# Replacements in a minibinder directed at a GldM C-terminal domain protein

The target was a gliding motility-associated protein GldM C-terminal domain-containing protein from *Hymenobacter*; the sequence may represent one domain of it.

Target sequence: MKKLLLPLALLSTEWASAQTACPVPQLKVFHNEQEISATGSPMVPTVTLKLTNDPACATPVSYQIKKAEMALIRGRRPVLPARLIQGSEVDMTSFAKYAQPGDRIYIEVLDMVATTAGSQAKPYQMVPEQNIHLNWVLTK

Starting binder, 64 residues: SEYNDEELEKRIEMYKEYLEEMEEELEEAEDDDEEEGEEELEYLREIYESFKRIYERRKRRRAQ

Co-folded model of the target and the binder:
């Protein structure tokens, strides 16, 4: 049997059909329910990470972060071991002690679930090209 | 929580790239502080090796 090409074709089609109908969500950062500016905001003692629908999404999807990574970057490289975050609430104390103005906090979503109206939450298939992340530039 | 295998593979590649970039910068450095650059390089190498050790340990356990 020399028909090994059939499984490869099936793999490519099923990858494309597993997600929501919307573009990947946008990651945003909040302190006390107020969105902070990623282009320049001071350090705060706590943040909440949220995923919001892309504006082009016609049908809203609810997202819940299961795992994220947060790193403190100075110049071109991290200056502390990255933190793994379970959920969306983050105590910033360990970074706040070391951070300086001009540093940036890199946040990447590693795992999440998506809920479309009328359906149960499903794991979201993370693809390399659609890496959901945010760079928060610290002031003061 | 912990990195899964795919996340570890990505981190290993990320830190390999950081190391390659830093090595190039140190080779091109003029009279700048090479001692600080070498300390940063060693720090990045330790993180890279830490991720590799975790990944290789998981591969050995999975093979048993």
């Amino acid at each position: 049997m020399k028909k090994l090409l059939l499984p490869l074709a099936l793999l490519s089609t099923e990858w494309a059909s597993a997600q929501t109908a919307c573009p990947v969500p946008q990651l945003k950062v909040f302190h006390n329910e107020q969105e902070i500016s990623a282009t320049g905001s001071p350090m705060v003692p706590t943040v909440t990470l949220k995923l919001t629908n892309d504006p082009a999404c016609a049908t809203p999807v609810s997202y819940q972060i299961k795992k994220a990574e947060m790193a403190l970057i100075r110049g071109r490289r991290p200056v502390l071991p990255a933190r793994l975050i379970q959920g969306s609430e983050v105590d910033m104390t360990s970074f706040a002690k070391y951070a300086q103005p001009g540093d940036r906090i890199y946040i990447e979503v590693l795992d999440m679930v998506a809920t479309t109206a009328g359906s149960q939450a499903k794991p979201y298939q993370m693809v390399p090209e659609q890496n959901i992340h945010l760079n928060w530039v610290l002031t003061k | 929580s912990e990195y899964n295998d795919e996340e570890l593979e990505k981190r290993i590649e990320m830190y390999k790239e950081y190391l390659e970039e830093m090595e190039e910068e140190l080779e091109e450095a003029e009279d700048d502080d090479e001692e600080e650059g070498e300390e940063e390089l060693e720090y990045l190498r330790e993180i890279y090796e830490s991720f590799k050790r975790i990944y290789e340990r998981r591969k050995r356990r999975r093979a048993q």

The target's site combined strand residues (Lys67, Glu69, Leu84, Gln86, Glu108 and Leu110) with a loop running from Arg76 to Ala82. The binder's N-terminal loop and early helix 1 faced the strands, while the rest of helix 1 and helix 2 met the target loop.

All structures and binding effects reported here were computed, not measured. Each variant was built on and compared with the reference, the best design up to that point.

## 1. S1Q and Y18L

In the starting binder, Ser1 grazed the target strands near Gln86, and Tyr18 in helix 1 lay against target Arg77 and Pro78. The variant was predicted to bind better and became the reference. Gln1 remained peripheral, and Leu18 kept only the Arg77 contact. Binder Glu21 gained a salt bridge to target Arg76, and binder Glu40 now packed against Arg77. The smaller leucine may have let these arginines settle closer, although neither replacement was tested alone.

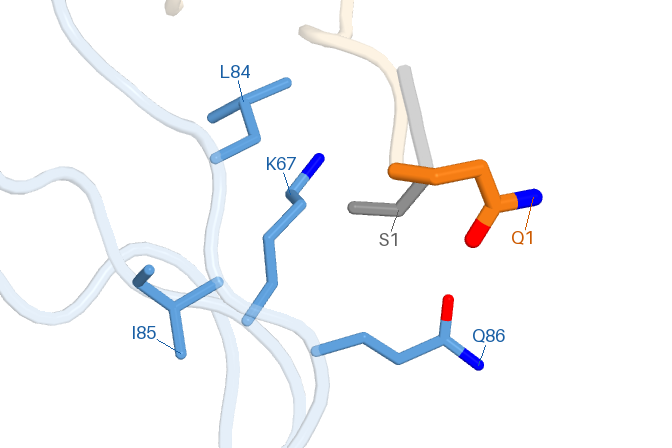
S1Q near target Lys67, Leu84, Ile85 and Gln86, with the old side chain gray, the new one orange and target residues blue. Each close-up shows one of several predicted models, with close polar atoms joined by dashes; the text goes by what most predictions agree on, which may be fewer bonds.

## 2. E7R, L44Y and I47M

Binder Glu7 in helix 1 paired with target Lys67 and touched Leu110. In helix 2, Leu44 rested on target Arg77 and Pro78, and Ile47 brushed Pro81. Predicted binding was far weaker, and no reliable complex emerged. Arginine at position 7 probably turned an attraction to Lys67 into repulsion, though the other replacements may have contributed.

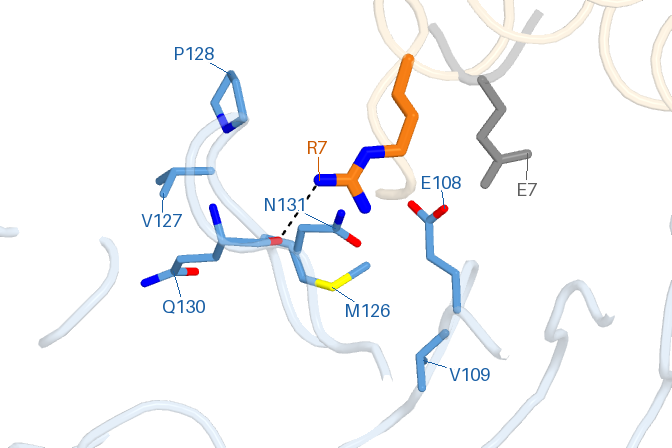
E7R with target residues including Glu108, Val109, Met126 and Pro128.

## 3. E7R and Y43F

Besides the Glu7 bridge to target Lys67, this variant altered binder Tyr43 in helix 2, which covered target Val79, Leu80 and Pro81 and hydrogen-bonded to the backbone of the first two. It was predicted to bind far worse, with an uncertain placement. The recurrence of E7R pointed to the charge reversal, leaving the effect of losing the tyrosine hydroxyl unresolved.

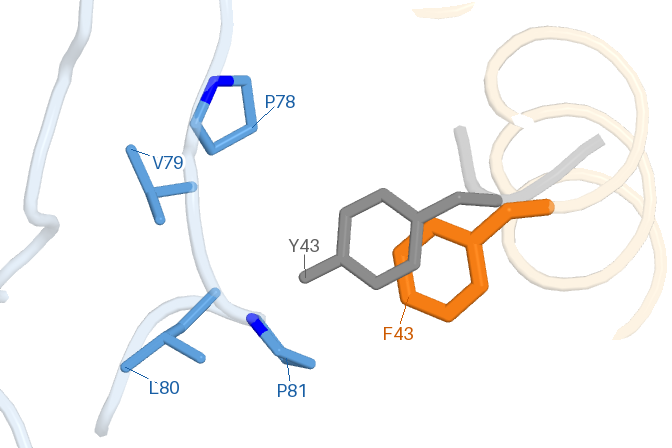
Y43F, overlaid on the reference pose, beside target Pro78 to Pro81.

## 4. E13A and L18Y

Binder Glu13 in helix 1 had no lasting target contact, and Leu18 touched target Arg77. Predicted affinity was lower. Ala13 stayed out of the interface and the restored Tyr18 regained target Pro78, but binder Leu44 lost its packing with Arg77. The larger ring may have disturbed that packing, although an indirect effect of E13A could not be excluded.

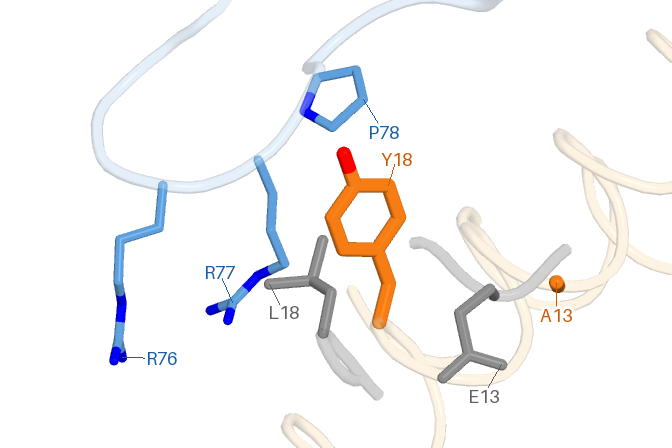
L18Y and E13A, with target Arg76, Arg77 and Pro78.

## 5. Y3I, E7W and Y43V

Tyr3, in the binder's N-terminal loop, hydrogen-bonded to target Glu69 and lay against Leu84 and Leu110. Binder Glu7 paired with target Lys67, and Tyr43 covered target Val79 to Pro81. The replacements were predicted to impair binding severely, and the binder could not be placed reliably. Losing two broad rings and a salt bridge plausibly weakened both ends of the interface.

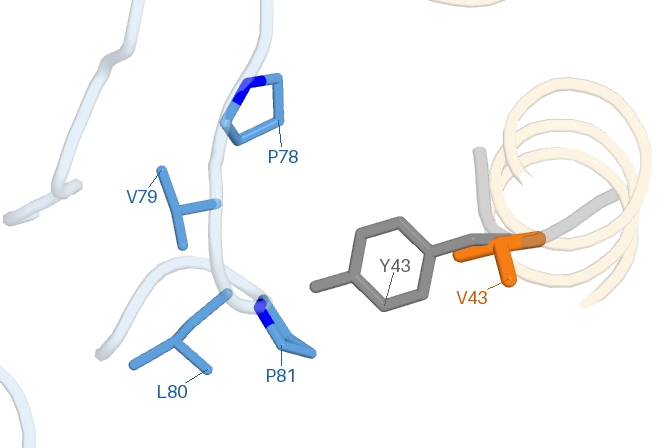
Y43V, overlaid on the reference pose, beside target Pro78 to Pro81.

## 6. E2S and E25K

Binder Glu2 made a backbone hydrogen bond to target Lys67, while Glu25 in helix 1 bridged target Arg76 and Arg77. The variant was predicted to bind much more weakly and had no well-defined pose. A lysine facing two arginines was the likelier cause, since serine can still make backbone bonds.

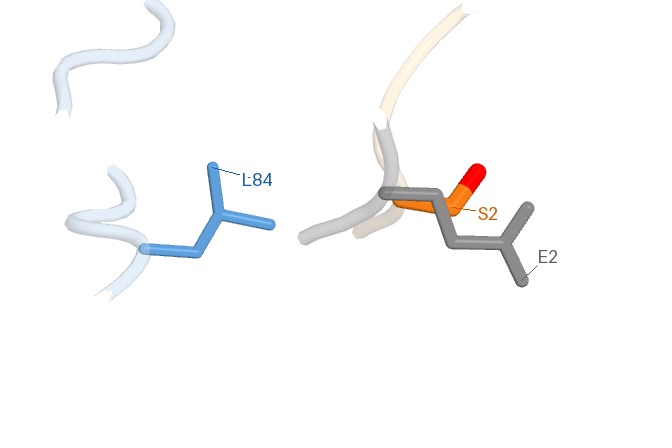
E2S near target Leu84.

## 7. E21A and Y43I

Binder Glu21 in helix 1 paired with target Arg76, and Tyr43 lay over target Val79 to Pro81. Predicted affinity was far lower, and the binding mode was unresolved. Alanine cannot form the salt bridge, and branched isoleucine probably replaced the flat ring poorly; either could have mattered.

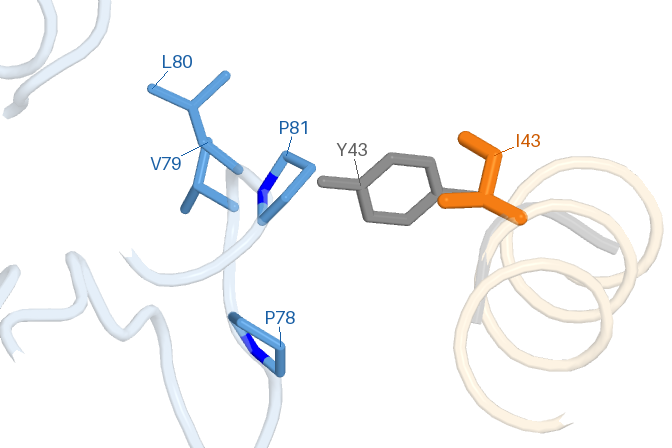
Y43I, overlaid on the reference pose, beside target Pro78 to Pro81.

## 8. E2Y, K10M and Y43F

Binder Glu2 bonded through the backbone to target Lys67, Lys10 in helix 1 paired with target Glu108, and Tyr43 contacted target Val79 to Pro81. This combination was predicted to bind far worse and gave no dependable complex. Neutral methionine would leave Glu108 without its lysine partner, a plausible cost that could not be separated from the others.

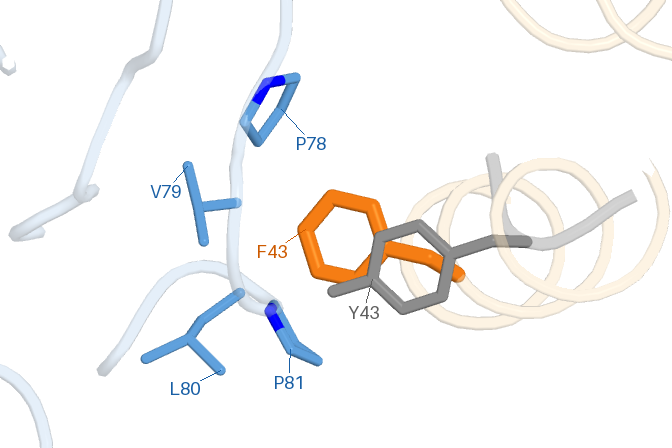
Y43F with target Pro78, Val79, Leu80 and Pro81.

## 9. M22N and E25W

In binder helix 1, Met22 leaned on target Arg77, and Glu25 paired with both Arg76 and Arg77. Predicted binding was much weaker, with the binder's position left uncertain. Bulky, neutral tryptophan removed a negative charge, and polar asparagine probably suited the hydrocarbon stem of Arg77 less well than methionine.

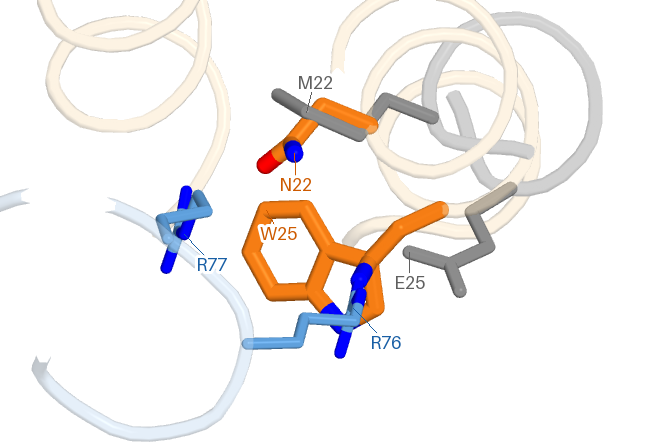
E25W and M22N with target Arg76 and Arg77.

## 10. L18Y, M22V and Y43F

Binder Leu18 and Met22 both touched target Arg77, and Tyr43 packed and hydrogen-bonded along target Val79 to Pro81. The variant was predicted to bind far more tightly and became the reference, carrying Gln1 forward.

Tyr18 reached target Arg77 and Pro78, Val22 retained Arg77, and Phe43 kept the ring packing without the hydrogen bonds. Binder Glu21 added a salt bridge to Arg77 and Ile47 settled on target Pro81, while binder Glu40 and Leu44 lost their packing with Arg77.

L18Y and Y43F had each appeared in variants with weaker predicted binding, so their value may have depended on context. Compact valine perhaps made room for Tyr18 around Arg77, but no single replacement could be credited.

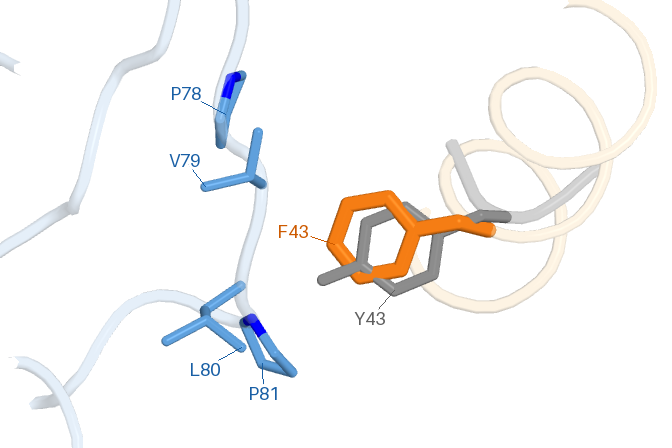
Y43F beside target Pro78, Val79, Leu80 and Pro81.

## 11. E7K, E21K and E25A

Binder Glu7 paired with target Lys67, and Glu21 and Glu25 each bridged target Arg76 and Arg77. The replacements were predicted to impair binding greatly, and no trustworthy pose was found. They removed three acids and introduced two lysines opposite basic residues, probably making both patches repulsive.

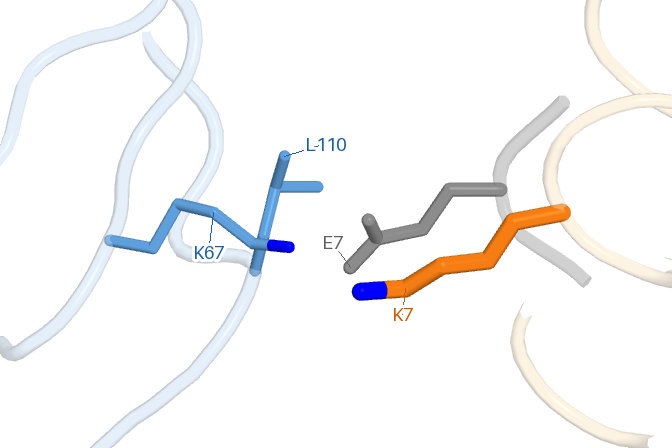
E7K, overlaid on the reference pose, near target Lys67 and Leu110.

## 12. E2K, Y3F and E40D

Binder Glu2 made its backbone bond to target Lys67, Tyr3 hydrogen-bonded to target Glu69, and Glu40 in helix 2 paired with target Arg77. Predicted affinity was much lower, and the complex was poorly defined. Even the conservative replacements had possible costs: phenylalanine lacks the hydroxyl, and aspartate has less reach. Lys2 also added positive charge near Lys67.

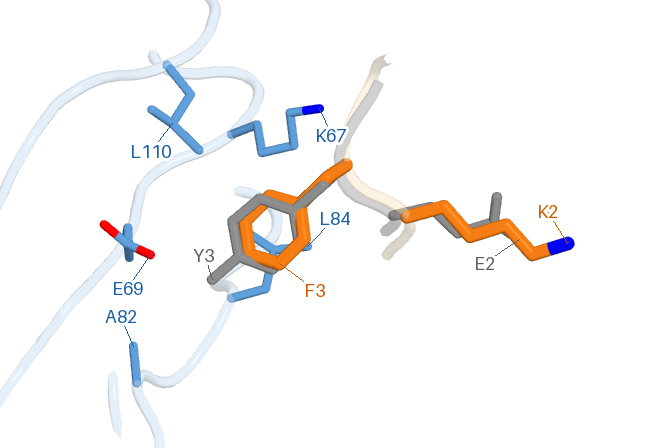
Y3F and E2K, overlaid on the reference pose, near target Lys67, Glu69, Leu84 and Leu110.

## 13. E25D and E40K

Binder Glu25 bridged target Arg76 and Arg77, and Glu40 approached Arg77 from helix 2. The variant was predicted to bind worse. Asp25 retained only the Arg77 bridge, and Lys40 put a positive charge beside that arginine. Shorter reach and repulsion probably both contributed.

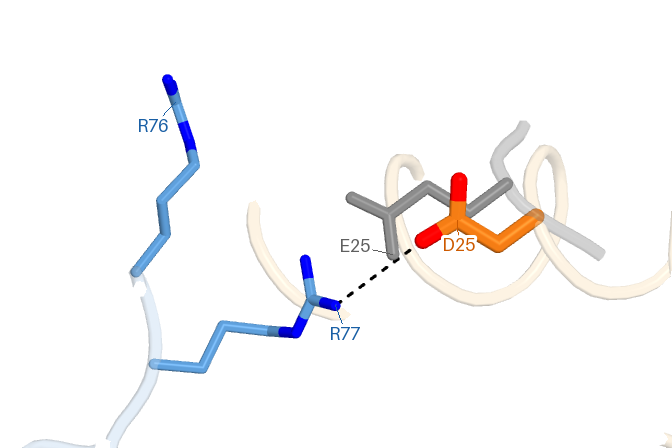
E25D with target Arg76 and Arg77.

## 14. E7D, Y15W and E21K

In binder helix 1, Glu7 paired with target Lys67, Tyr15 rested on target Pro78, and Glu21 bridged target Arg76 and Arg77. Predicted binding was far weaker, without a reliable placement. Charge reversal beside the arginines was again a likely factor, which obscured any effect of the shorter acid or larger ring.

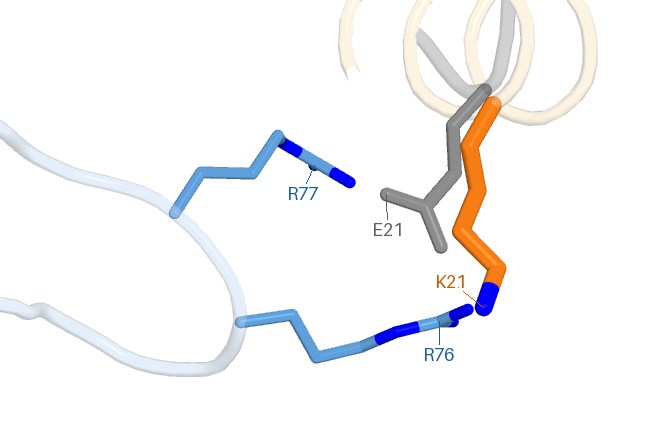
E21K, overlaid on the reference pose, near target Arg76 and Arg77.

## 15. R11Y and E21N

Binder Arg11 in helix 1 bridged target Glu69 and Glu108, mirroring Glu21 between target Arg76 and Arg77. The variant was predicted to bind much worse, and its pose was uncertain. Both new side chains can hydrogen-bond, but that apparently did not substitute for charge pairing.

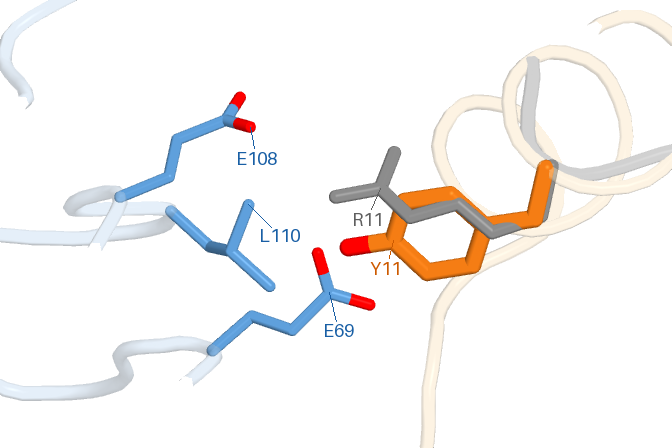
R11Y, overlaid on the reference pose, near target Glu69, Glu108 and Leu110.

## 16. R11Y, E21T and I47K

Binder Arg11 paired with target Glu69 and Glu108, Glu21 with target Arg76 and Arg77, and Ile47 lay on target Pro81. Predicted affinity was lower, and the binder adopted a different pose. Tyr11 packed against target Pro78 and hydrogen-bonded to its backbone, Thr21 made no lasting contact, and Lys47 paired with Glu69. The new arrangement seemingly did not make up for the lost bridges.

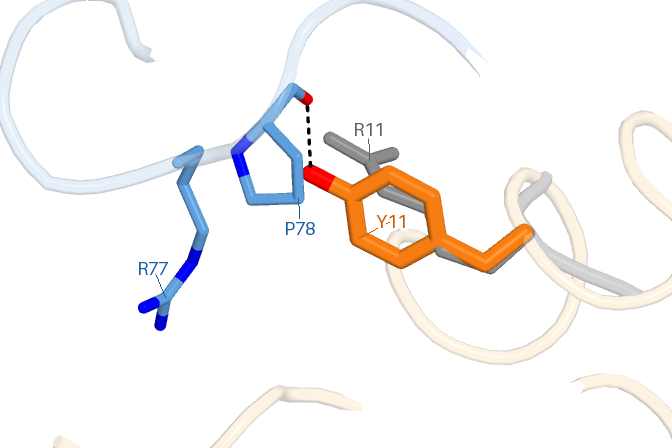
R11Y, with the old binder overlaid on the new pose, near target Arg77 and Pro78.

## 17. Y18M, L44F and I47V

Binder Tyr18 lay against target Arg77 and Pro78, Leu44 only skimmed them, and Ile47 touched target Pro81. The variant was predicted to bind more weakly. Met18 and Phe44 both packed against Arg77 and Pro78, but Val47 fell short of Pro81 and binder Tyr15 lost Pro78. Added bulk at position 44 may have displaced other packing around the prolines.

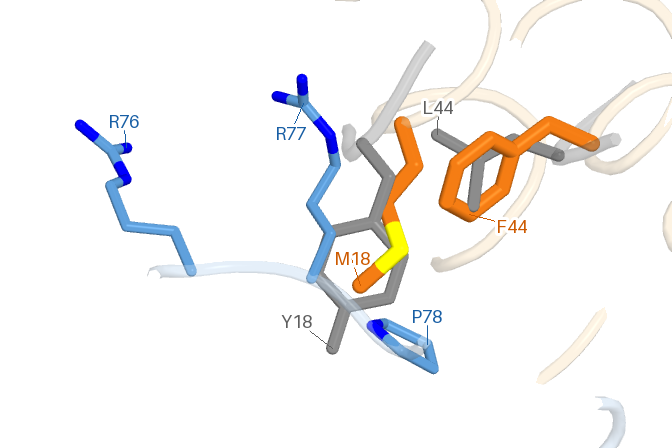
Y18M and L44F with target Arg76, Arg77 and Pro78.

## Final design and what the predictions favored

Variant 10 was the best design overall. It differed from the start by S1Q, M22V and Y43F, with position 18 back to tyrosine. Its predicted binding was far stronger than that of the start, and its interface was modelled with confidence.

Final sequence: QEYNDEELEKRIEMYKEYLEEVEEELEEAEDDDEEEGEEELEFLREIYESFKRIYERRKRRRAQ

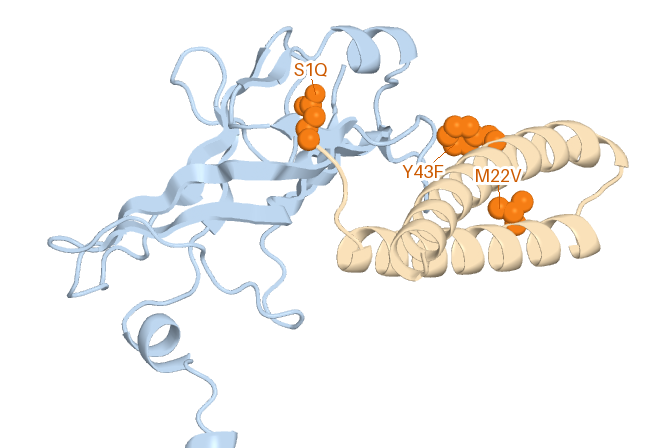
The final complex, with the target pale blue, the binder pale orange and side chains that differ from the start as orange spheres.

Because replacements always came in groups, individual preferences remained inferences. The predictions favored complementary charges: binder Glu21, Glu25 and Glu40 around target Arg76 and Arg77, binder Glu7 opposite target Lys67, and binder Lys10 and Arg11 facing the target's Glu108 and Glu69 patch.

They also favored close packing on the target loop, with binder Tyr15 and Tyr18 on Pro78, compact Val22 on Arg77, an aromatic ring at position 43 over Val79 to Pro81, and Ile47 on Pro81. On the target strands, binder Tyr3 supplied a ring for Leu84 and Leu110 and a hydroxyl for Glu69.

The changes to avoid were those that accompanied weaker predicted binding: reversing, neutralizing or shortening the paired charged side chains, and trading the rings at binder positions 3 and 43 for branched aliphatic residues.